Fitting a nanobody to an anti-sigma F factor antagonist

A protein surface that mixes greasy side chains with charged ones poses an awkward problem. Covering the greasy parts is favorable, but any polar group stripped of its water along the way needs a new partner. The site considered here, on the anti-sigma F factor antagonist from Oscillospiraceae, has just such a mixture spread over helices and loops, and the binder is a nanobody.

The target sequence is: MHFNFVIKKNTLIVKIVGELDHHSAGELREQLDSKIITEGISNLVFDLSDLVFMDSSGIGVIIGRYKLIKSLGGEVYIVSTSKNVDKLLSLSGIPDIIKVTKTYEETE

The starting nanobody is: QVQLQESGGGLVQAGGSLRLSCVASGRPVSSLLMVWFRQAPGKERKFVAAIAEDWDSTAESVKGRFTISRDNAKNTVHLQMNSLKPEDTAVYYCHSRERYSRAQYWGKGTQVTVSS

Predicted structure:
Amino acid sequence: MHFNFVIKKNTLIVKIVGELDHHSAGELREQLDSKIITEGISNLVFDLSDLVFMDSSGIGVIIGRYKLIKSLGGEVYIVSTSKNVDKLLSLSGIPDIIKVTKTYEETE
Amino acid sequence: QVQLQESGGGLVQAGGSLRLSCVASGRPVSSLLMVWFRQAPGKERKFVAAIAEDWDSTAESVKGRFTISRDNAKNTVHLQMNSLKPEDTAVYYCHSRERYSRAQYWGKGTQVTVSS
């Protein structure tokens, strides 16, 4: 797994590639929390278009950052163009609380 | 204006425990994101733990050993540090951030030294 960040004003975009599971979730969680806190981030975009696999640890990272951003008065979005990711998300219940879109423009 | 004052640092042997406190003034801690950072000599500041309403997070390197908590009545945030290791030696900083305004506040820090 690897990931990269893009900051646009007070929005942090994280692109995640590969597998988000119990082995990889801890590093992502720590770096997300550090970035959100130190860079004055209020809004968060998860780009999951190239995510291959996600388990309950990965779901926990997403939900935990949702709670953090909401406590700051901001919004969280998921961007995905992958049908496999759409299926993973629907089984998780995440779309019930986080808006899933196909483009970054829909997060603005 | 938010002012932050840390306390509870000191010298402790490896395996020991310390409890850090950060007292806030100016705003209720319940309305703030409250954070502990630490900085070892010659290193960058690193995230340790954070707490907000209905949420908390702890860095992977200290998970299971450190616990963050909040006492709204005393306007204080605590960091309970157990099973301390020499690598936990650092200056620990309290940090807070206001909702919506992005205003940030830092304490002066408290030294924690863990001897082997």
């Amino acid at each position: 797994m690897h990931f990269n960040f893009v900051i646009k004003k007070n929005t942090l975009i994280v692109k995640i590639v590969g597998e988000l599971d119990h082995h990889s979730a801890g590093e992502l969680r720590e770096q997300l929390d550090s970035k959100i806190i130190t860079e004055g981030i209020s809004n968060l975009v998860f780009d999951l278009s190239d995510l291959v696999f996600m388990d309950s640890s990965g779901i926990g990272v997403i939900i935990g950052r949702y709670k953090l951003i909401k406590s700051l008065g901001g919004e969280v979005y998921i961007v995905s163009t992958s049908k496999n990711v759409d299926k993973l998300l629907s089984l998780s219940g995440i779309p019930d609380i986080i808006k899933v879109t196909k483009t970054y423009e829909e997060t603005e | 204006q938010v002012q932050l004052q840390e306390s509870g640092g000191g010298l402790v042997q490896a395996g020991g425990s310390l409890r850090l406190s950060c007292v806030a003034s100016g705003r209720p801690v319940s309305s703030l994101l409250m954070v502990w950072f630490r900085q070892a000599p010659g290193k960058e500041r690193k995230f340790v733990a954070a707490i907000a309403e209905d949420w908390d997070s702890t860095a992977e390197s200290v998970k299971g050993r450190f616990t963050i908590s909040r006492d709204n009545a005393k306007n204080t945030v605590h960091l309970q540090m157990n099973s301390l290791k020499p690598e936990d030696t650092a200056v620990y900083y309290c940090h807070s951030r206001e909702r919506y305004s992005r205003a940030q506040y830092w304490g002066k820090g408290t030294q924690v030294t863990v001897s082997s």

Every structure here is predicted, and every verdict on binding is computed from those structures rather than measured. Residues are numbered sequentially along each chain, without an antibody numbering scheme, and CDR1, CDR2 and CDR3 are the nanobody's variable loops. A script picks the substitutions, always in the binder, and each variant is built on the running best and compared with it. At first that is the starting nanobody, which has no reliable placement on the target, so its residues have no contacts to describe.

The first variant, S57K/H95W, puts a positive charge in CDR2 and a large aromatic ring in CDR3. It is predicted to bind worse. Its position on the target is uncertain, so contacts cannot say why.

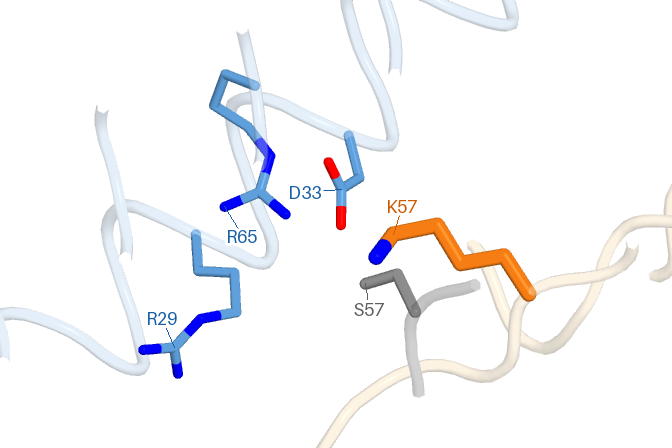
S57K is shown with the old side chain in gray, the new one in orange, and target residues R29, D33 and R65 in blue. These views use one predicted model apiece and draw its polar contacts as dashes; the text counts only contacts that most of the models share.

V35M/A59Y enlarges a side chain in each of CDR1 and CDR2. The pair is predicted to weaken binding, and the nanobody still lacks a dependable placement.

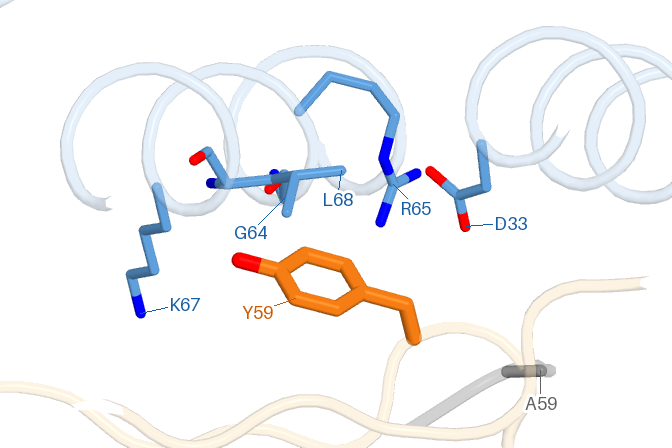
A59Y appears with target D33, G64, R65, K67 and L68, the old binder overlaid on the new pose.

S57Y/R99Y replaces a CDR2 serine and a CDR3 arginine with tyrosines. The result is a poorer predicted binder. Tyrosine is common in antibody interfaces, but no trustworthy interface forms here.

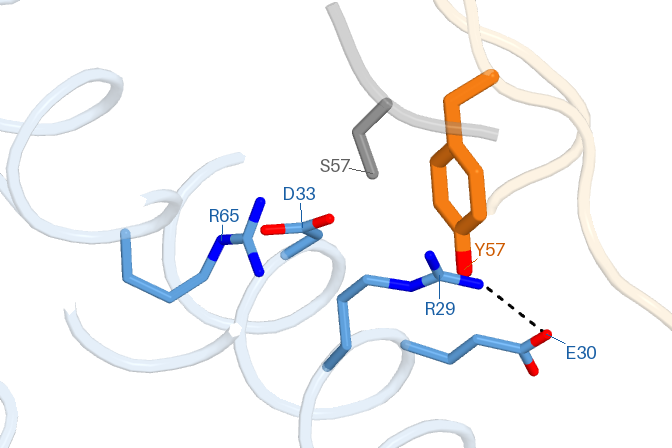
S57Y is shown with target R29, E30, D33 and R65.

R97M/R99H exchanges two CDR3 arginines for methionine and histidine. This variant is predicted to bind worse, with no reliable contacts to explain the drop.

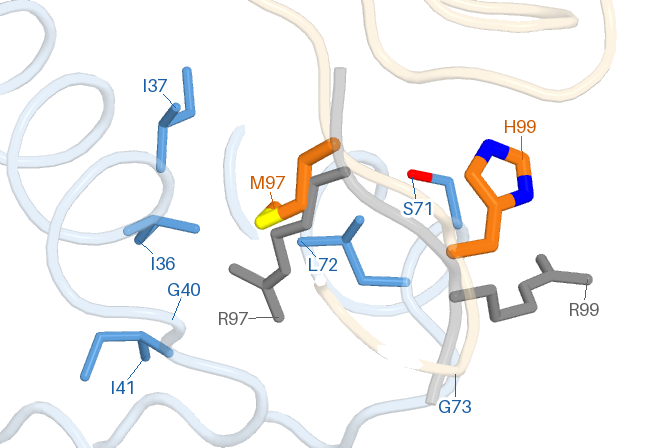
R97M/R99H appears with target residues including I36, I37, G40 and L72.

E53V swaps a CDR2 acid for a small hydrophobic side chain. Predicted binding is about the same, so the substitution is not kept. Removing this negative charge is apparently not enough to settle the nanobody on the target.

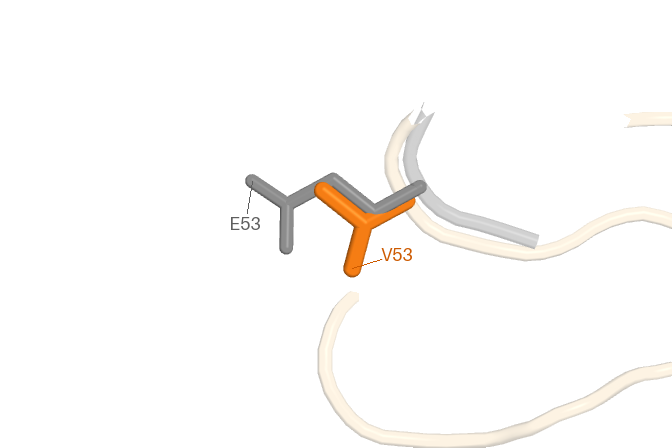
E53V is shown with no target residue near enough to draw.

W55R turns the CDR2 tryptophan into arginine. It is predicted to weaken binding. The placement remains unresolved, though this lone change suggests that a broad ring suits the position better than a flexible, charged chain.

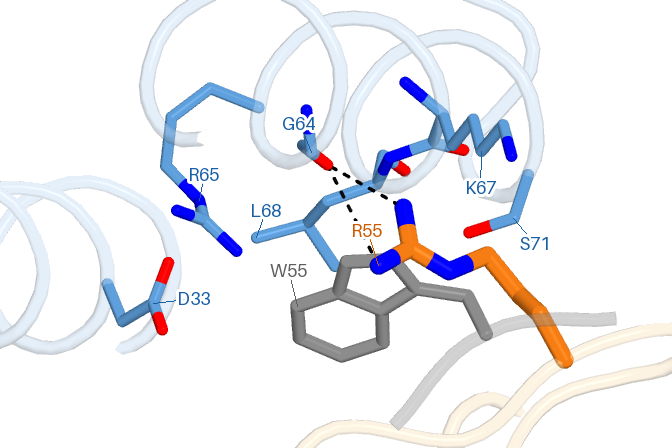
W55R appears with target residues including D33, G64 and L68.

S57F/R102Y brings aromatic rings into both CDR2 and CDR3. It makes a poorer predicted binder, and the model is too uncertain to implicate either ring.

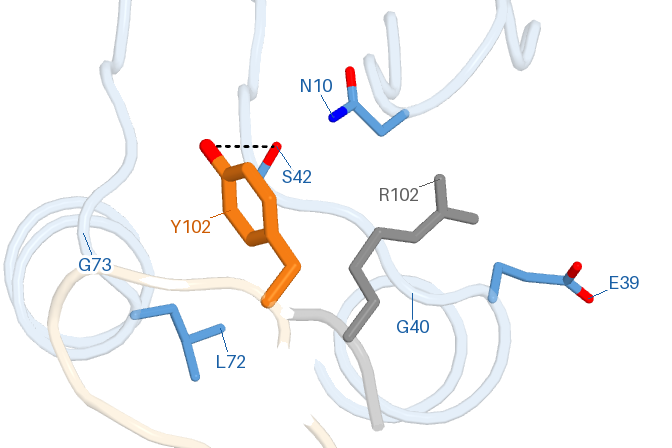
R102Y is shown with target residues including E39, G40 and S42.

R99A/R102S cuts two CDR3 arginines down to small residues. Predicted binding is essentially unchanged, and the start remains the running best. This variant does take up a definite position, with binder A99 against target L72 and binder S102 making no lasting contact. A plausible pose, then, need not mean a gain.

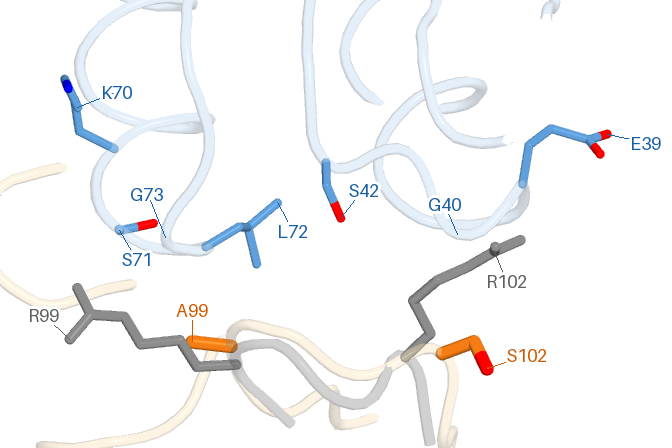
R99A/R102S appears with target residues including E39, G40, S71 and L72.

R99I places a branched hydrophobic residue in CDR3. The nanobody is predicted to bind worse and cannot be placed reliably. Simply making position 99 greasy does not seem to help.

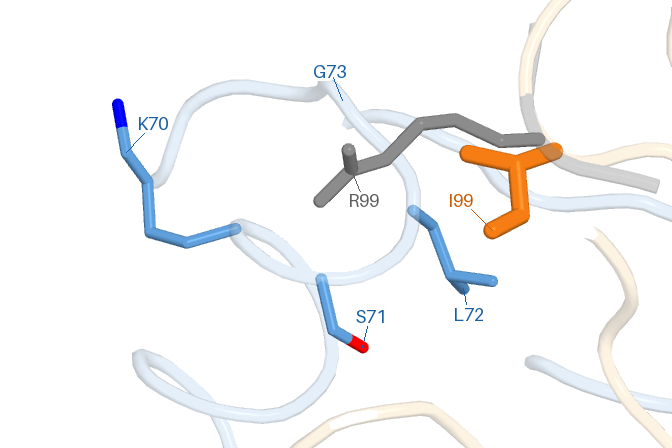
R99I is shown with target K70, S71, L72 and G73.

A52W/S57A adds a bulky ring to CDR2 and removes a hydroxyl from the same loop. Together they are predicted to weaken binding, for reasons the uncertain structure leaves open.

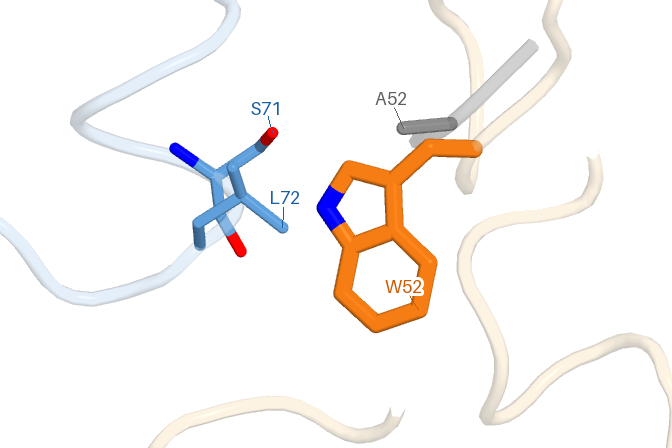
A52W appears with target S71 and L72.

D54E/S57P lengthens a CDR2 acid and introduces proline, which restricts the backbone. This is a poorer predicted binder, again without an interface firm enough to interpret.

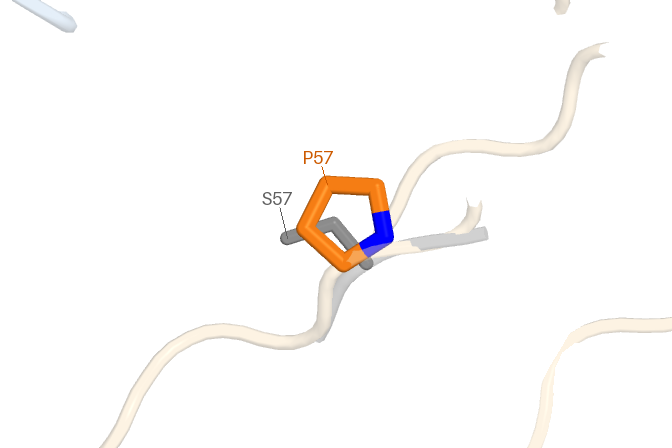
S57P is shown with the old binder overlaid on the new pose and no target residue close enough to draw.

R97F/R99H puts phenylalanine and histidine in place of CDR3 arginines. It is predicted to bind worse and finds no settled position. Like the earlier substitution at 97, this one comes with R99H, so their effects cannot be separated.

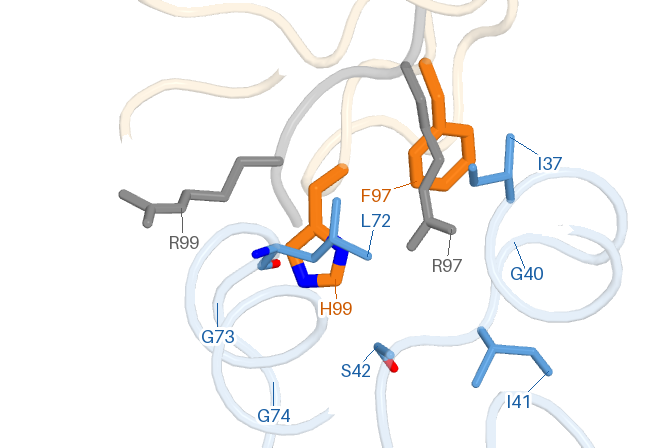
R97F/R99H appears with target residues including I37, G40, I41 and L72.

L33Y trades a CDR1 leucine for the larger tyrosine. The change is predicted to weaken binding. Extra bulk may be unwelcome here, although there are no dependable contacts to confirm it.

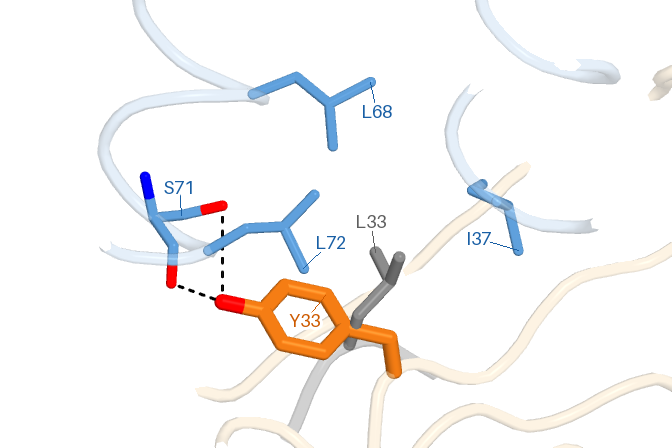
L33Y is shown with target I37, L68, S71 and L72.

A52L/E53N extends a CDR2 alanine to leucine and replaces the neighboring acid with a neutral amide. This variant is predicted to bind far better and becomes the running best. The nanobody now has a well-defined position, with its L52 resting against target S71 and L72 at the end of a helix, while its N53 only grazes S71. Leucine meeting leucine buries nonpolar surface, which plausibly helps anchor the loop. Neither substitution is tested alone, however, so the credit belongs to the pair.

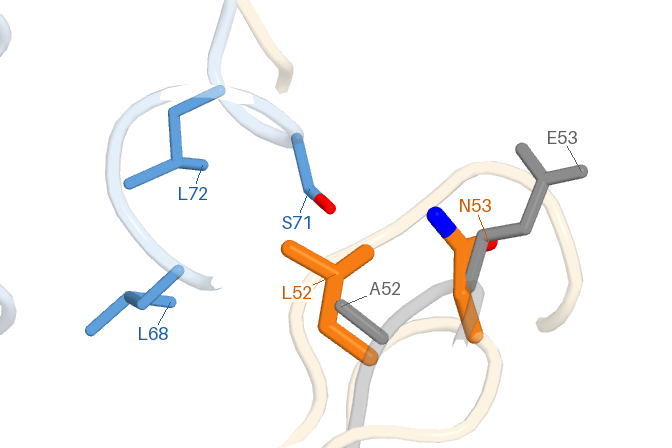
A52L/E53N appears with target L68, S71 and L72.

On that new background, L33A/R99P shortens a CDR1 leucine that touches target I37 and replaces a CDR3 arginine that hydrogen-bonds to the backbone of target S71. The result is a better predicted binder, and both substitutions carry forward. Binder A33 has no persistent contact, while P99 lies against target L72. Elsewhere, binder R97 picks up target I37 and binder Q104 reaches target T38, as the nanobody's framework residues F37 and F47 let go of I37. The smaller side chains may let the nanobody shift so that CDR3 sits closer, and proline may also steady that loop.

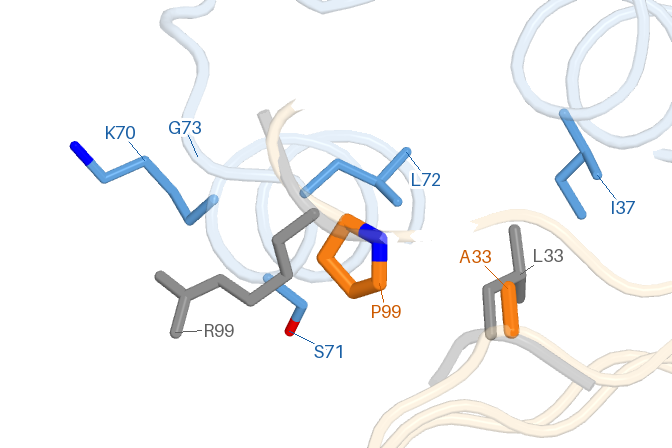
L33A/R99P is shown with target I37, K70, S71, L72 and G73.

V35T/L52N makes two hydrophobic residues polar with little change in size. In the running best, binder V35 touches target I37, and binder L52 covers target S71 and L72. The variant is predicted to bind far worse and is dropped. T35 still meets I37, now joined by binder H95, while N52 hydrogen-bonds to S71 but no longer touches L72. A likely reading is that the new hydrogen bond does not repay the lost hydrophobic contact, though threonine's hydroxyl beside an isoleucine could also carry a cost.

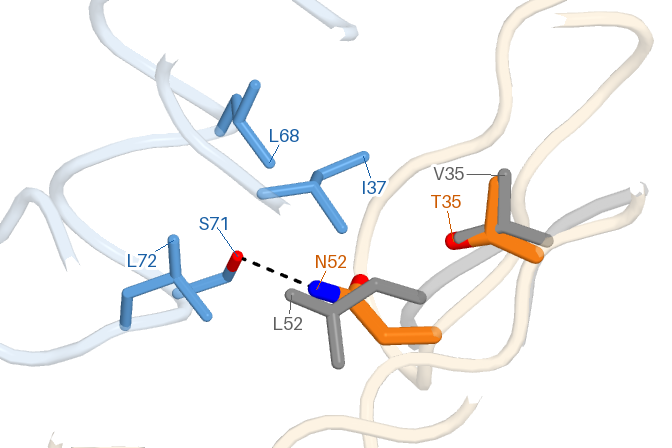
V35T/L52N appears with target I37, L68, S71 and L72.

V35A trims the same valine, which lies against target I37, to alanine. This is predicted to strengthen binding, and it joins the running best. A35 makes no regular contact with the target. Binder H95 now meets I37 as binder R97 leaves it, and binder R102 loses a hydrogen bond to the backbone of target E39. The gain belongs to this substitution alone, perhaps because it gives I37 more room. The H95 contact is no guarantee of improvement, since it also appears in V35T/L52N.

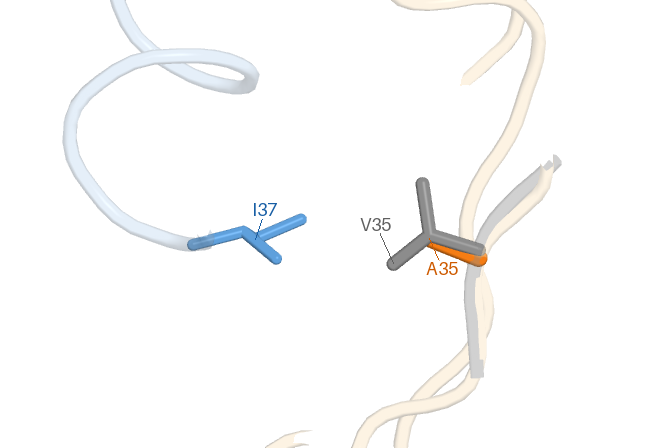
V35A is shown with target I37.

A59V/R97I introduces branched hydrophobic residues in CDR2 and CDR3. Beforehand, binder A59 touches target E30, while binder R97 hydrogen-bonds to the backbone of target I36 and I41 and lies along G40 and L72. The variant is a far poorer predicted binder, so the running best stands. V59 keeps the E30 contact, but I97 touches only target I37, which binder F37 also regains. Binder F47 loses target E30, and binder W55 loses both its packing and its hydrogen bond with target G64. Isoleucine's side chain cannot donate hydrogen bonds as arginine's does, which probably loosens the interface, although the added bulk at 59 may contribute.

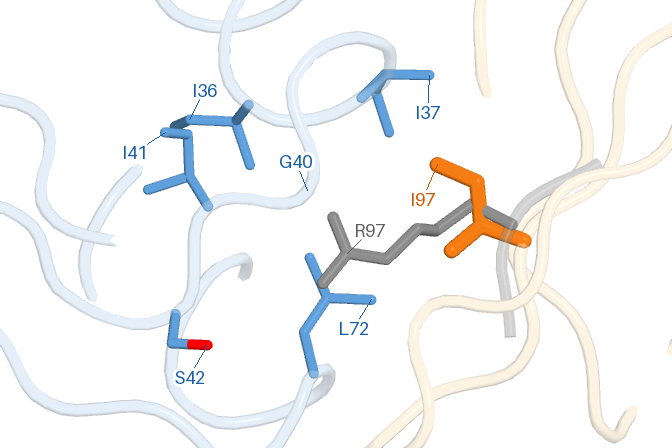
R97I appears with target I36, I37, G40, I41, S42 and L72.

L52N/S57A changes the binder leucine that rests on target S71 and L72, along with the binder serine that hydrogen-bonds to target D33. The pair is predicted to weaken binding sharply and is not kept. The nanobody can no longer be placed with any certainty, possibly because CDR2 gives up a hydrophobic and a polar hold at once. Both variants containing L52N fall a long way, which points toward the leucine without isolating its effect.

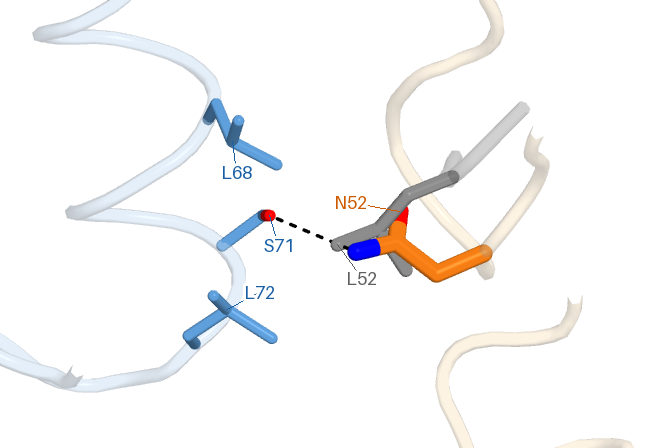
L52N is shown with target L68, S71 and L72.

The best design overall carries L33A/V35A/A52L/E53N/R99P. It is predicted to bind far better than the start, and its interface is modelled with confidence.

Its sequence is: QVQLQESGGGLVQAGGSLRLSCVASGRPVSSLAMAWFRQAPGKERKFVAAILNDWDSTAESVKGRFTISRDNAKNTVHLQMNSLKPEDTAVYYCHSREPYSRAQYWGKGTQVTVSS

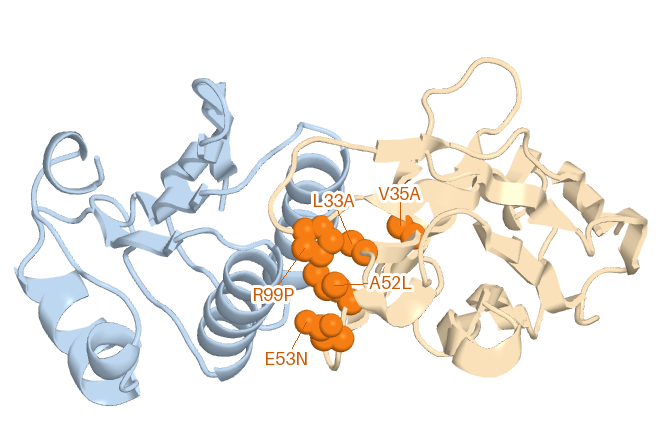
The whole final complex is shown with the target in pale blue, the binder in pale orange, and side chains that differ from the start as orange spheres.

For this target, the predictions favor moderately sized nonpolar side chains around the exposed target L72, supplied here by leucine at binder position 52 and proline at 99. Around target I37 they favor leaving space, with alanine at binder positions 33 and 35 and binder H95 making the contact. Among the retained substitutions, only V35A shows its benefit in isolation.

The target's polar groups are matched mostly by residues present from the start. Binder R97 bonds to the target backbone at I36 and I41, and binder Y100, R102 and Q104 do so at L72, G40 and T38 respectively, Y100 through its own backbone. In CDR2, the S57 hydroxyl suits target D33, and the W55 ring spans target D33, G64 and L68. The framework contributes too: its aromatic F37, F47 and W106 cover the target helix from E30 to T38, and its E60 forms a salt bridge with target R29.

The predictions argue against tyrosine at binder position 33, arginine at 55 and isoleucine at 99, each tested alone on the starting design. Paired substitutions also caution against a polar or very bulky residue at 52, and against giving up S57 or R97. What they favor is a binder that covers the target's L72, makes room for its I37, and keeps hydrogen-bond partners for its D33 and exposed backbone.